# Substitutions in a minibinder against a Cellulomonas cellasea DUF4214 protein

The starting design is a 71-residue minibinder that lays its first two helices against a largely helical site on a DUF4214 domain-containing protein from Cellulomonas cellasea.

Starting binder: SKEERDAAMKELFKILGEAFKAAAKKGQKHSKEEKAKISKNAWEDLYGGVSDDYEFDEELLEEWYEENKDD

Target: MIRESYERYLDREVDPGGLETWLAATGAGLQLLDLDAILVSSAEFRAGSDDRAWVTDVYEAVLERVPDAAEVDYWEGVLARGTGHADVARYFLHSPEHLTAVVEGLYVELLRRPADPSGRAHWVAALQAGMRLEALVAALVSSEEYRASSAS

Folding the sequences together gives this model.
Amino acid sequence: MIRESYERYLDREVDPGGLETWLAATGAGLQLLDLDAILVSSAEFRAGSDDRAWVTDVYEAVLERVPDAAEVDYWEGVLARGTGHADVARYFLHSPEHLTAVVEGLYVELLRRPADPSGRAHWVAALQAGMRLEALVAALVSSEEYRASSAS
Amino acid sequence: SKEERDAAMKELFKILGEAFKAAAKKGQKHSKEEKAKISKNAWEDLYGGVSDDYEFDEELLEEWYEENKDD
């Protein structure tokens, strides 16, 4: 999970010291989605971009789509009025659109199928209510379906 | 710049502070020293070696901690 976040948002491997650091932080209460928010609001991700470019980059990296001009105008305005980049990033990472993609990705990776609509809605709601992503992974890998698929 | 560094540190401290507070509500309290260590290590991982302008500021951490003392 931590290695995947570094590859996705920073396009590099996490070093062993970084891995140890983020394991300690998540063990102390940091949600993995908020680690992602830290990464996309970091100077490394922003690379000196202005706010419009940064908003575009966040849409593409987090939501995997190109924003329209109205979407960029909106978030540029939010930033201009003093909302921090980390707060905006947290909005994107915790959004229903992003969480739906997260749940779908875990189903495909772990269960090798798409999520059913009711299962998807259940997990998205749980994640929005503060369920840790690790708990969702644990639930999926503890399922009878997962164990049956991993047996020869 | 120093202003950019200060803003980045405050954003990081805000996210980590909320995590520590959420853990405390579940009975997982952490000492001030543990919180400071996690925060410093996180900063060093993200900004260590970026430039001398991005060195960790212990006074800024203490100021933030006093302003956000909920434990």

All structures and outcomes described here are computed predictions, not measurements, and real binding may differ.

On binder helix 1, L12, I15, L16, A19 and F20 form a nonpolar face over target A28, G29, L30 and I38. Beside it, binder E11 hydrogen-bonds to the target backbone, while K14 and E18 pair with target D87 and R90. Binder helix 2 runs along target G18 to A25, with A42, D45 and L46 gathered around target W22. Each mutant is compared with its parent, the best design up to that point.

## 1. L12V+E18D+A42K

In the parent, binder L12 rests on target I38, E18 forms a salt bridge with target R90, and A42 lies against target W22. Put simply, L12V+E18D+A42K is predicted to make the binder stick much less tightly.

No reliable pose emerges. Valine and aspartate may fall short of their partners, and lysine may crowd the tryptophan ring, but the three effects cannot be separated.

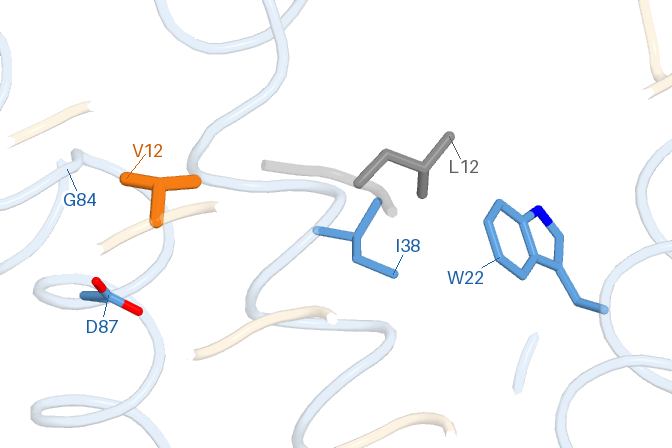
Binder L12V, overlaid on the parent's pose near target W22, I38 and D87, with the old side chain gray, the new one orange and target residues blue. Dashes in these pictures mark polar contacts in a single prediction; only those that persist from model to model count as bonds in the text.

## 2. E11K+L16G+A19I

Binder E11 hydrogen-bonds to the backbone of target H85 and A86, L16 touches target L30, and A19 sits against target G29 and L30. The predicted change in binding is a decrease.

The mutant has no dependable placement. Lysine cannot accept hydrogen bonds as a carboxylate does, glycine removes packing and tends to loosen helices, and isoleucine adds bulk close to the target loop. Any of these could contribute.

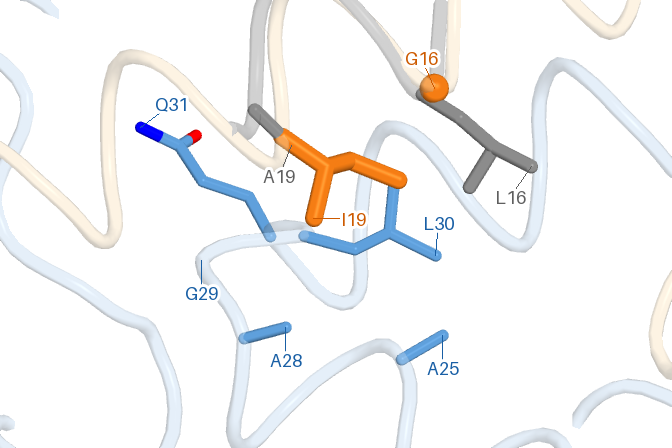
Binder A19I and L16G, overlaid on the parent's pose near target A28, G29 and L30.

## 3. L16I+E18D+N41S

These substitutions alter binder L16, which contacts target L30, E18, which pairs with target R90, and N41, which lies on target T21. The modelled interaction loses strength against the parent.

The binder's position becomes uncertain. Although each change is conservative, two shorten a side chain and one moves a branch point, so small losses of fit may add up.

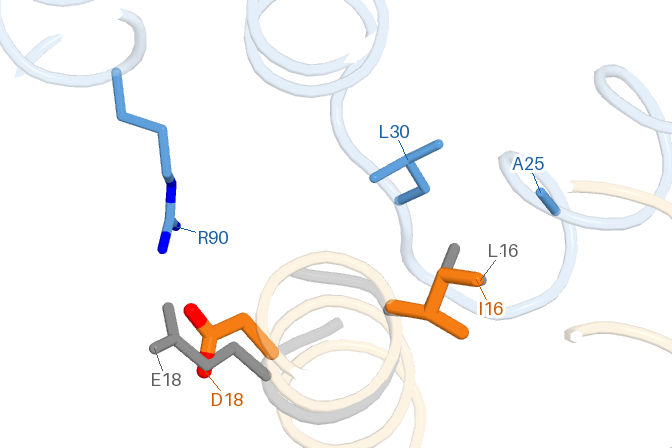
Binder L16I and E18D, overlaid on the parent's pose near target A25, L30 and R90.

## 4. I38L+N41H+L46F

All three sites are on binder helix 2, where I38 covers target A24 and A25, N41 meets target T21, and L46 leans on target W22. The computed verdict on this mutant is that it is detrimental.

Its arrangement on the target is unresolved. Two new rings and a differently branched side chain keep plenty of packing surface, which suggests that shape matters here as well as hydrophobicity.

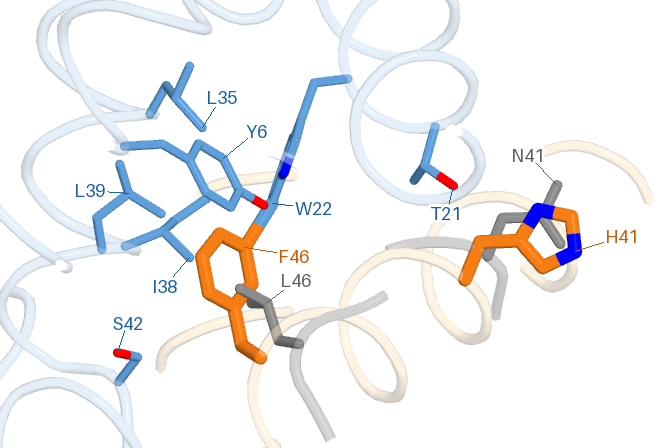
Binder L46F and N41H near target T21, W22, I38 and L39.

## 5. K14H+F20V+N41S

Binder K14 makes a salt bridge with target D87, F20 rests on target A28, and N41 contacts target T21. With K14H+F20V+N41S in place, the target is predicted to be engaged far less well than by the parent.

No trustworthy complex results. Histidine is shorter than lysine and mostly neutral, so it probably weakens the charge pair, while valine and serine offer less surface than the residues they replace.

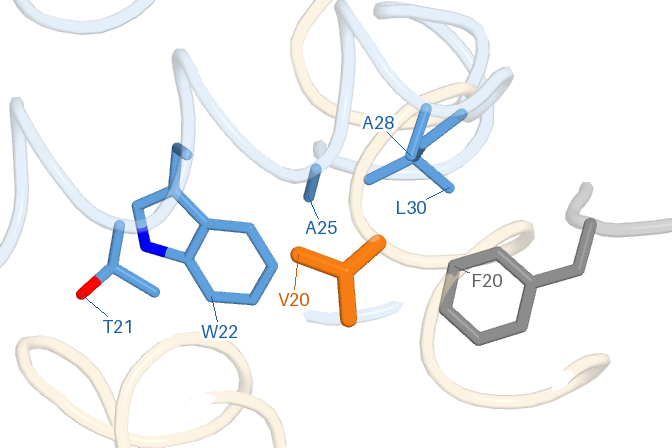
Binder F20V, overlaid on the parent's pose near target A25, A28 and L30.

## 6. F20M+L46V

Binder F20 and L46 make nonpolar contacts with target A28 and W22, respectively. In short, the pair of substitutions is expected to loosen the binder's hold considerably.

The prediction does not settle on a pose. Both replacements remain hydrophobic, but methionine lacks the rigid face of a ring, and valine is shorter than leucine and less suited to a helix. Either could disturb the fit.

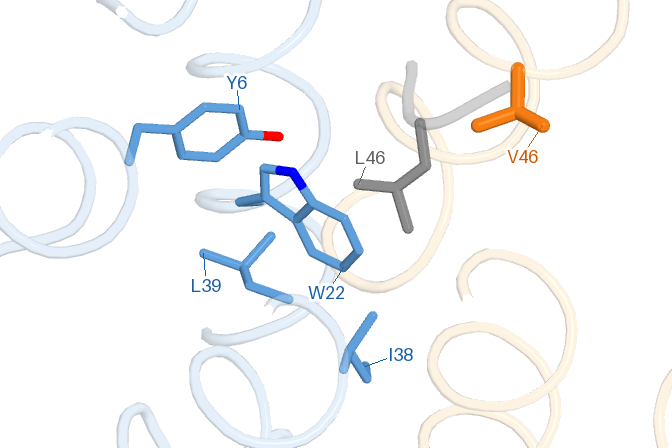
Binder L46V, overlaid on the parent's pose near target Y6, W22 and I38.

## 7. E11V+F20L

In the parent, binder E11 bonds to the backbone of target H85 and A86, and F20 contacts target A28. Predicted binding goes down for this mutant.

Its placement is unreliable. Target H85 and A86 lie at the start of a helix, where exposed backbone NH groups typically welcome a carboxylate, and valine cannot supply one. The loss of the ring at binder position 20 may also count.

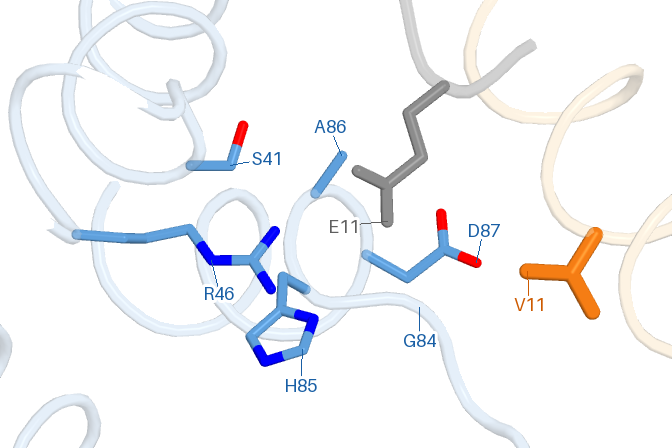
Binder E11V, overlaid on the parent's pose near target G84, H85, A86 and D87.

## 8. E11R+A23L+Y54I

Binder E11 holds the backbone of target H85 and A86, A23 only grazes target A28 and G29, and Y54 lies in a loop without a lasting target contact. The mutant's interaction is computed to be weaker than the parent's.

No convincing pose is found. Arginine, like lysine and valine, lacks a side-chain acceptor for the target backbone. That is a plausible cause, although added bulk at position 23 or an altered loop could share the responsibility.

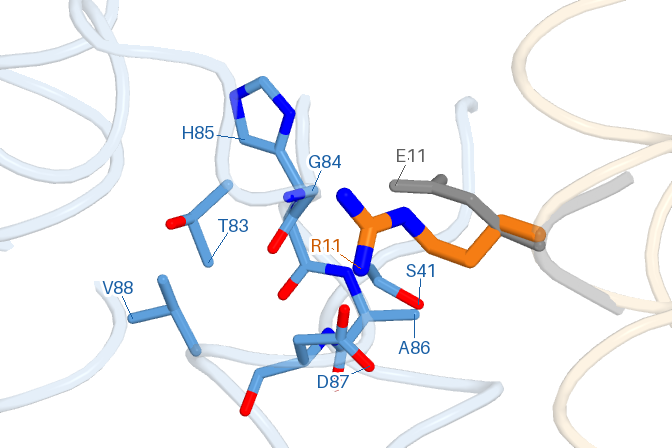
Binder E11R, overlaid on the parent's pose near target G84, H85, A86 and D87.

## 9. K35Q+D45E

Binder K35 has no regular partner on the target. Binder D45 hydrogen-bonds to target Y6 and W22, touches G18, and sits near the like charge of D15. The predicted effect of K35Q+D45E is strongly beneficial, and the mutant becomes the parent.

The pose shifts. Binder E45 keeps the bond to target Y6, adds a salt bridge with R12 and a hydrogen bond to the G18 backbone, and packs against G18 and W22. The hydrogen bond to W22 is gone, and D15 is still close. Binder L46 now also reaches target I38.

The extra methylene probably lets the carboxylate reach R12, offsetting repulsion from D15. Binder Q35 makes no steady contact, so D45E is the likelier source of the gain, though it is not tested alone.

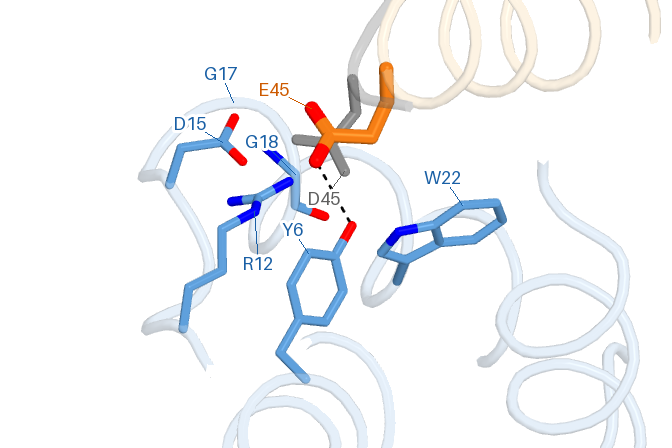
Binder D45E near target Y6, R12, D15, G18 and W22.

## 10. A42R+E45N

In the new parent, binder A42 lies against target W22, and E45 links target Y6, R12, G18 and W22. With A42R+E45N in place, modelled engagement of the target is much poorer.

The pose can no longer be assigned with confidence. Asparagine lacks the charge needed for the R12 salt bridge. Arginine at binder position 42, like lysine earlier, may be too large for the space beside the tryptophan.

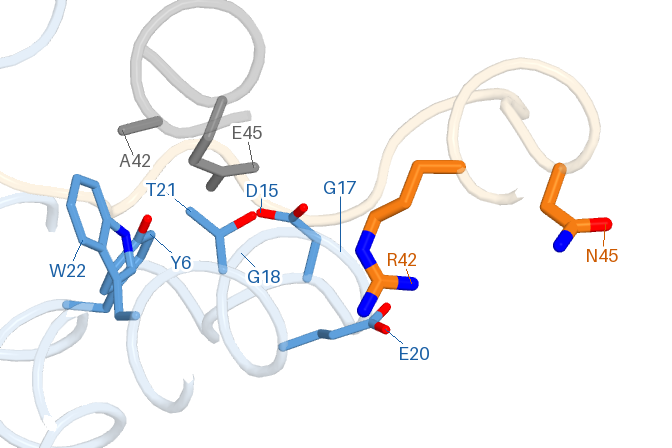
Binder E45N and A42R, overlaid on the parent's pose near target Y6, D15, T21 and W22.

## 11. E11R+I15V+F20L

Binder E11 contacts target G84 and bonds to the H85 and A86 backbone, I15 nestles among target D34, I38 and R90, and F20 covers target A28. Simply put, this mutant is predicted to hold the target far more weakly.

No credible placement remains. The loss of the carboxylate and the trimming of two nonpolar side chains probably weaken helix 1's grip at several points, and retaining E45 does not compensate.

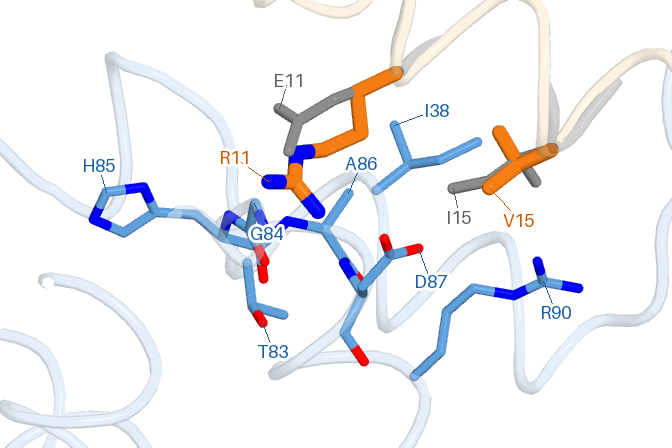
Binder E11R and I15V, overlaid on the parent's pose near target I38, H85, A86 and R90.

## 12. E3K+A36M+D71N

Binder E3 is in helix 1, A36 in helix 2 and D71 at the C-terminus, and none touches the target consistently. The predicted change in binding is an increase, so all three substitutions are carried forward.

The new residues also lack steady target contacts, so the contacts do not explain the gain. A less negative binder might suit this acidic target, or the changes might affect the binder's own fold. No single substitution can be credited.

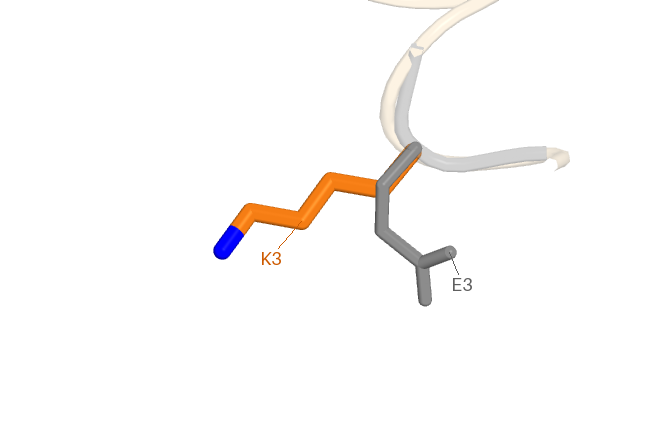
Binder E3K, with no target residue close enough to be drawn.

## 13. E11K+L12I+I38L

Binder E11 bonds to the backbone of target H85 and A86, L12 contacts target I38, and the binder's own I38 covers target A24 and A25. The modelled interaction loses a great deal of strength relative to the parent.

The binder adopts a different pose. Its K11 touches target G27 near the like charge of R132, I12 meets target E134, and L38 meets target Y146. These contacts seem to reflect a lost original fit more than a useful alternative, in keeping with every other mutant that replaces E11.

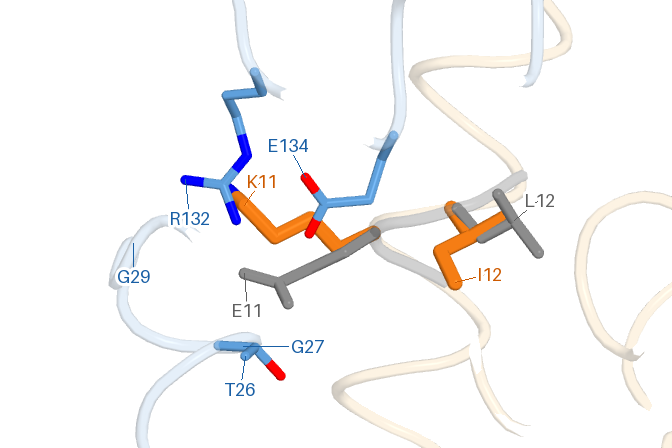
Binder E11K and L12I near target G27, R132 and E134, with the old binder overlaid on the new pose.

## 14. E45N+L61F

Binder E45 pairs with target R12, hydrogen-bonds to Y6 and the G18 backbone, and packs on W22. Binder L61, in helix 3, has no persistent target contact. The prediction judges this mutant strongly detrimental.

Binder N45 hydrogen-bonds to target Y6 and D15 but gives up the R12 salt bridge and the G18 and W22 contacts. Relieving the repulsion from D15 apparently does not repay these losses. Binder F61 makes no steady target contact, though it could affect the fold.

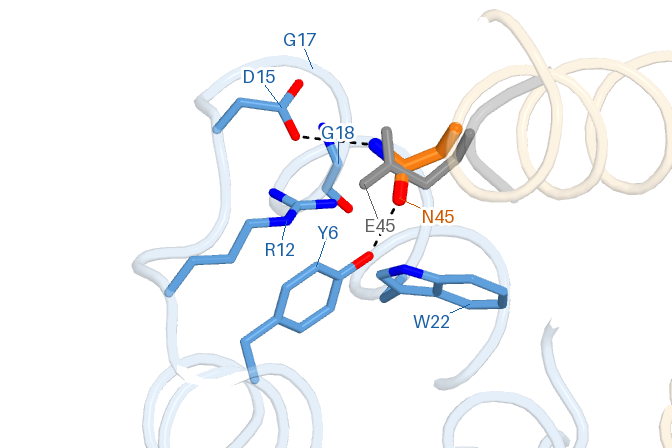
Binder E45N among target Y6, R12, D15, G18 and W22.

## 15. E45N+S51P

The substitution of binder E45, the partner of target Y6, R12, G18 and W22, is here combined with one at S51, a loop residue with no regular target contact. With E45N+S51P in place, the target is expected to be engaged less well than by the parent.

Binder N45 hydrogen-bonds to target Y6, D15 and W22, P51 gains no contact, and N41 loses its packing on target T21. The bond to W22 may help explain the smaller drop than with E45N+L61F. All three E45N mutants fall below their parents, which suggests that the charge and reach of glutamate matter.

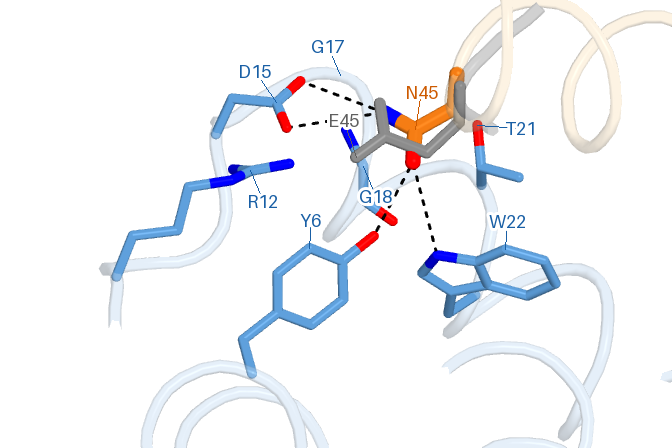
Binder E45N near target Y6, R12, D15, T21 and W22.

## 16. L12F+N41D+L46Q

Binder L12 rests on target I38, N41 on target T21, and L46 on target W22 and I38. In plain terms, L12F+N41D+L46Q is predicted to make the binder stick far less tightly.

No well-defined pose results. Glutamine brings a polar amide to a nonpolar patch, phenylalanine may overfill the space at target I38, and aspartate adds a charge with no evident partner. Their individual shares are unknown.

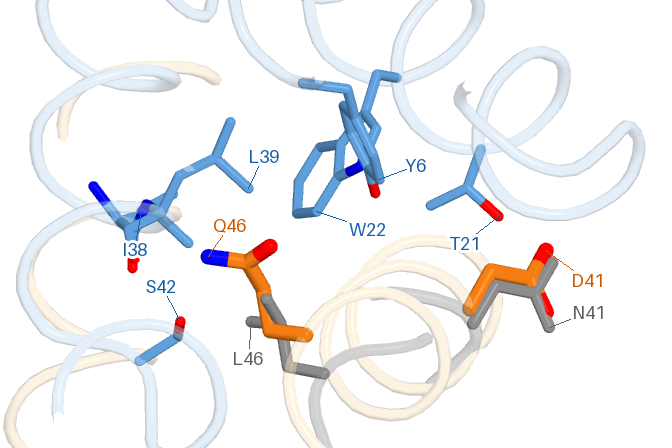
Binder L46Q and N41D, overlaid on the parent's pose near target T21, W22 and I38.

## The best design and what the target favors

The best design is mutant 12, which carries E3K+K35Q+A36M+D45E+D71N. Its interface is modelled with confidence, and its predicted binding is far better than that of the starting design.

Final binder: SKKERDAAMKELFKILGEAFKAAAKKGQKHSKEEQMKISKNAWEELYGGVSDDYEFDEELLEEWYEENKDN

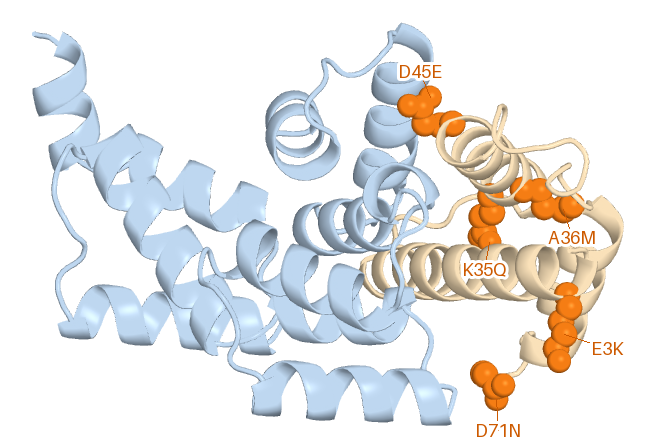
The final complex, with the target pale blue, the binder pale orange and side chains that differ from the start as orange spheres.

The predictions favor glutamate at two binder positions. At 45, it reaches target R12 while bonding to Y6 and the G18 backbone, and designs with the shorter aspartate or neutral asparagine fare worse. At 11, it bonds to the backbone of target H85 and A86, and every mutant with lysine, arginine or valine there falls behind. The long, charged side chains of binder K14 and E18 complement target D87 and R90.

The favored nonpolar surface keeps binder L12, I15 and L46 around target I38, L16 and A19 at target L30, an aromatic F20 at target A28, and binder I38 over target A24 and A25. Binder N41 stays on target T21, with a small A42 and a leucine at 46 against target W22.

Because every mutant combines substitutions, these preferences are inferred from patterns. Taken together, the predictions argue against shortening the salt-bridging side chains, placing long basic residues at binder positions 11 or 42, and resizing or reshaping the nonpolar contacts, even conservatively.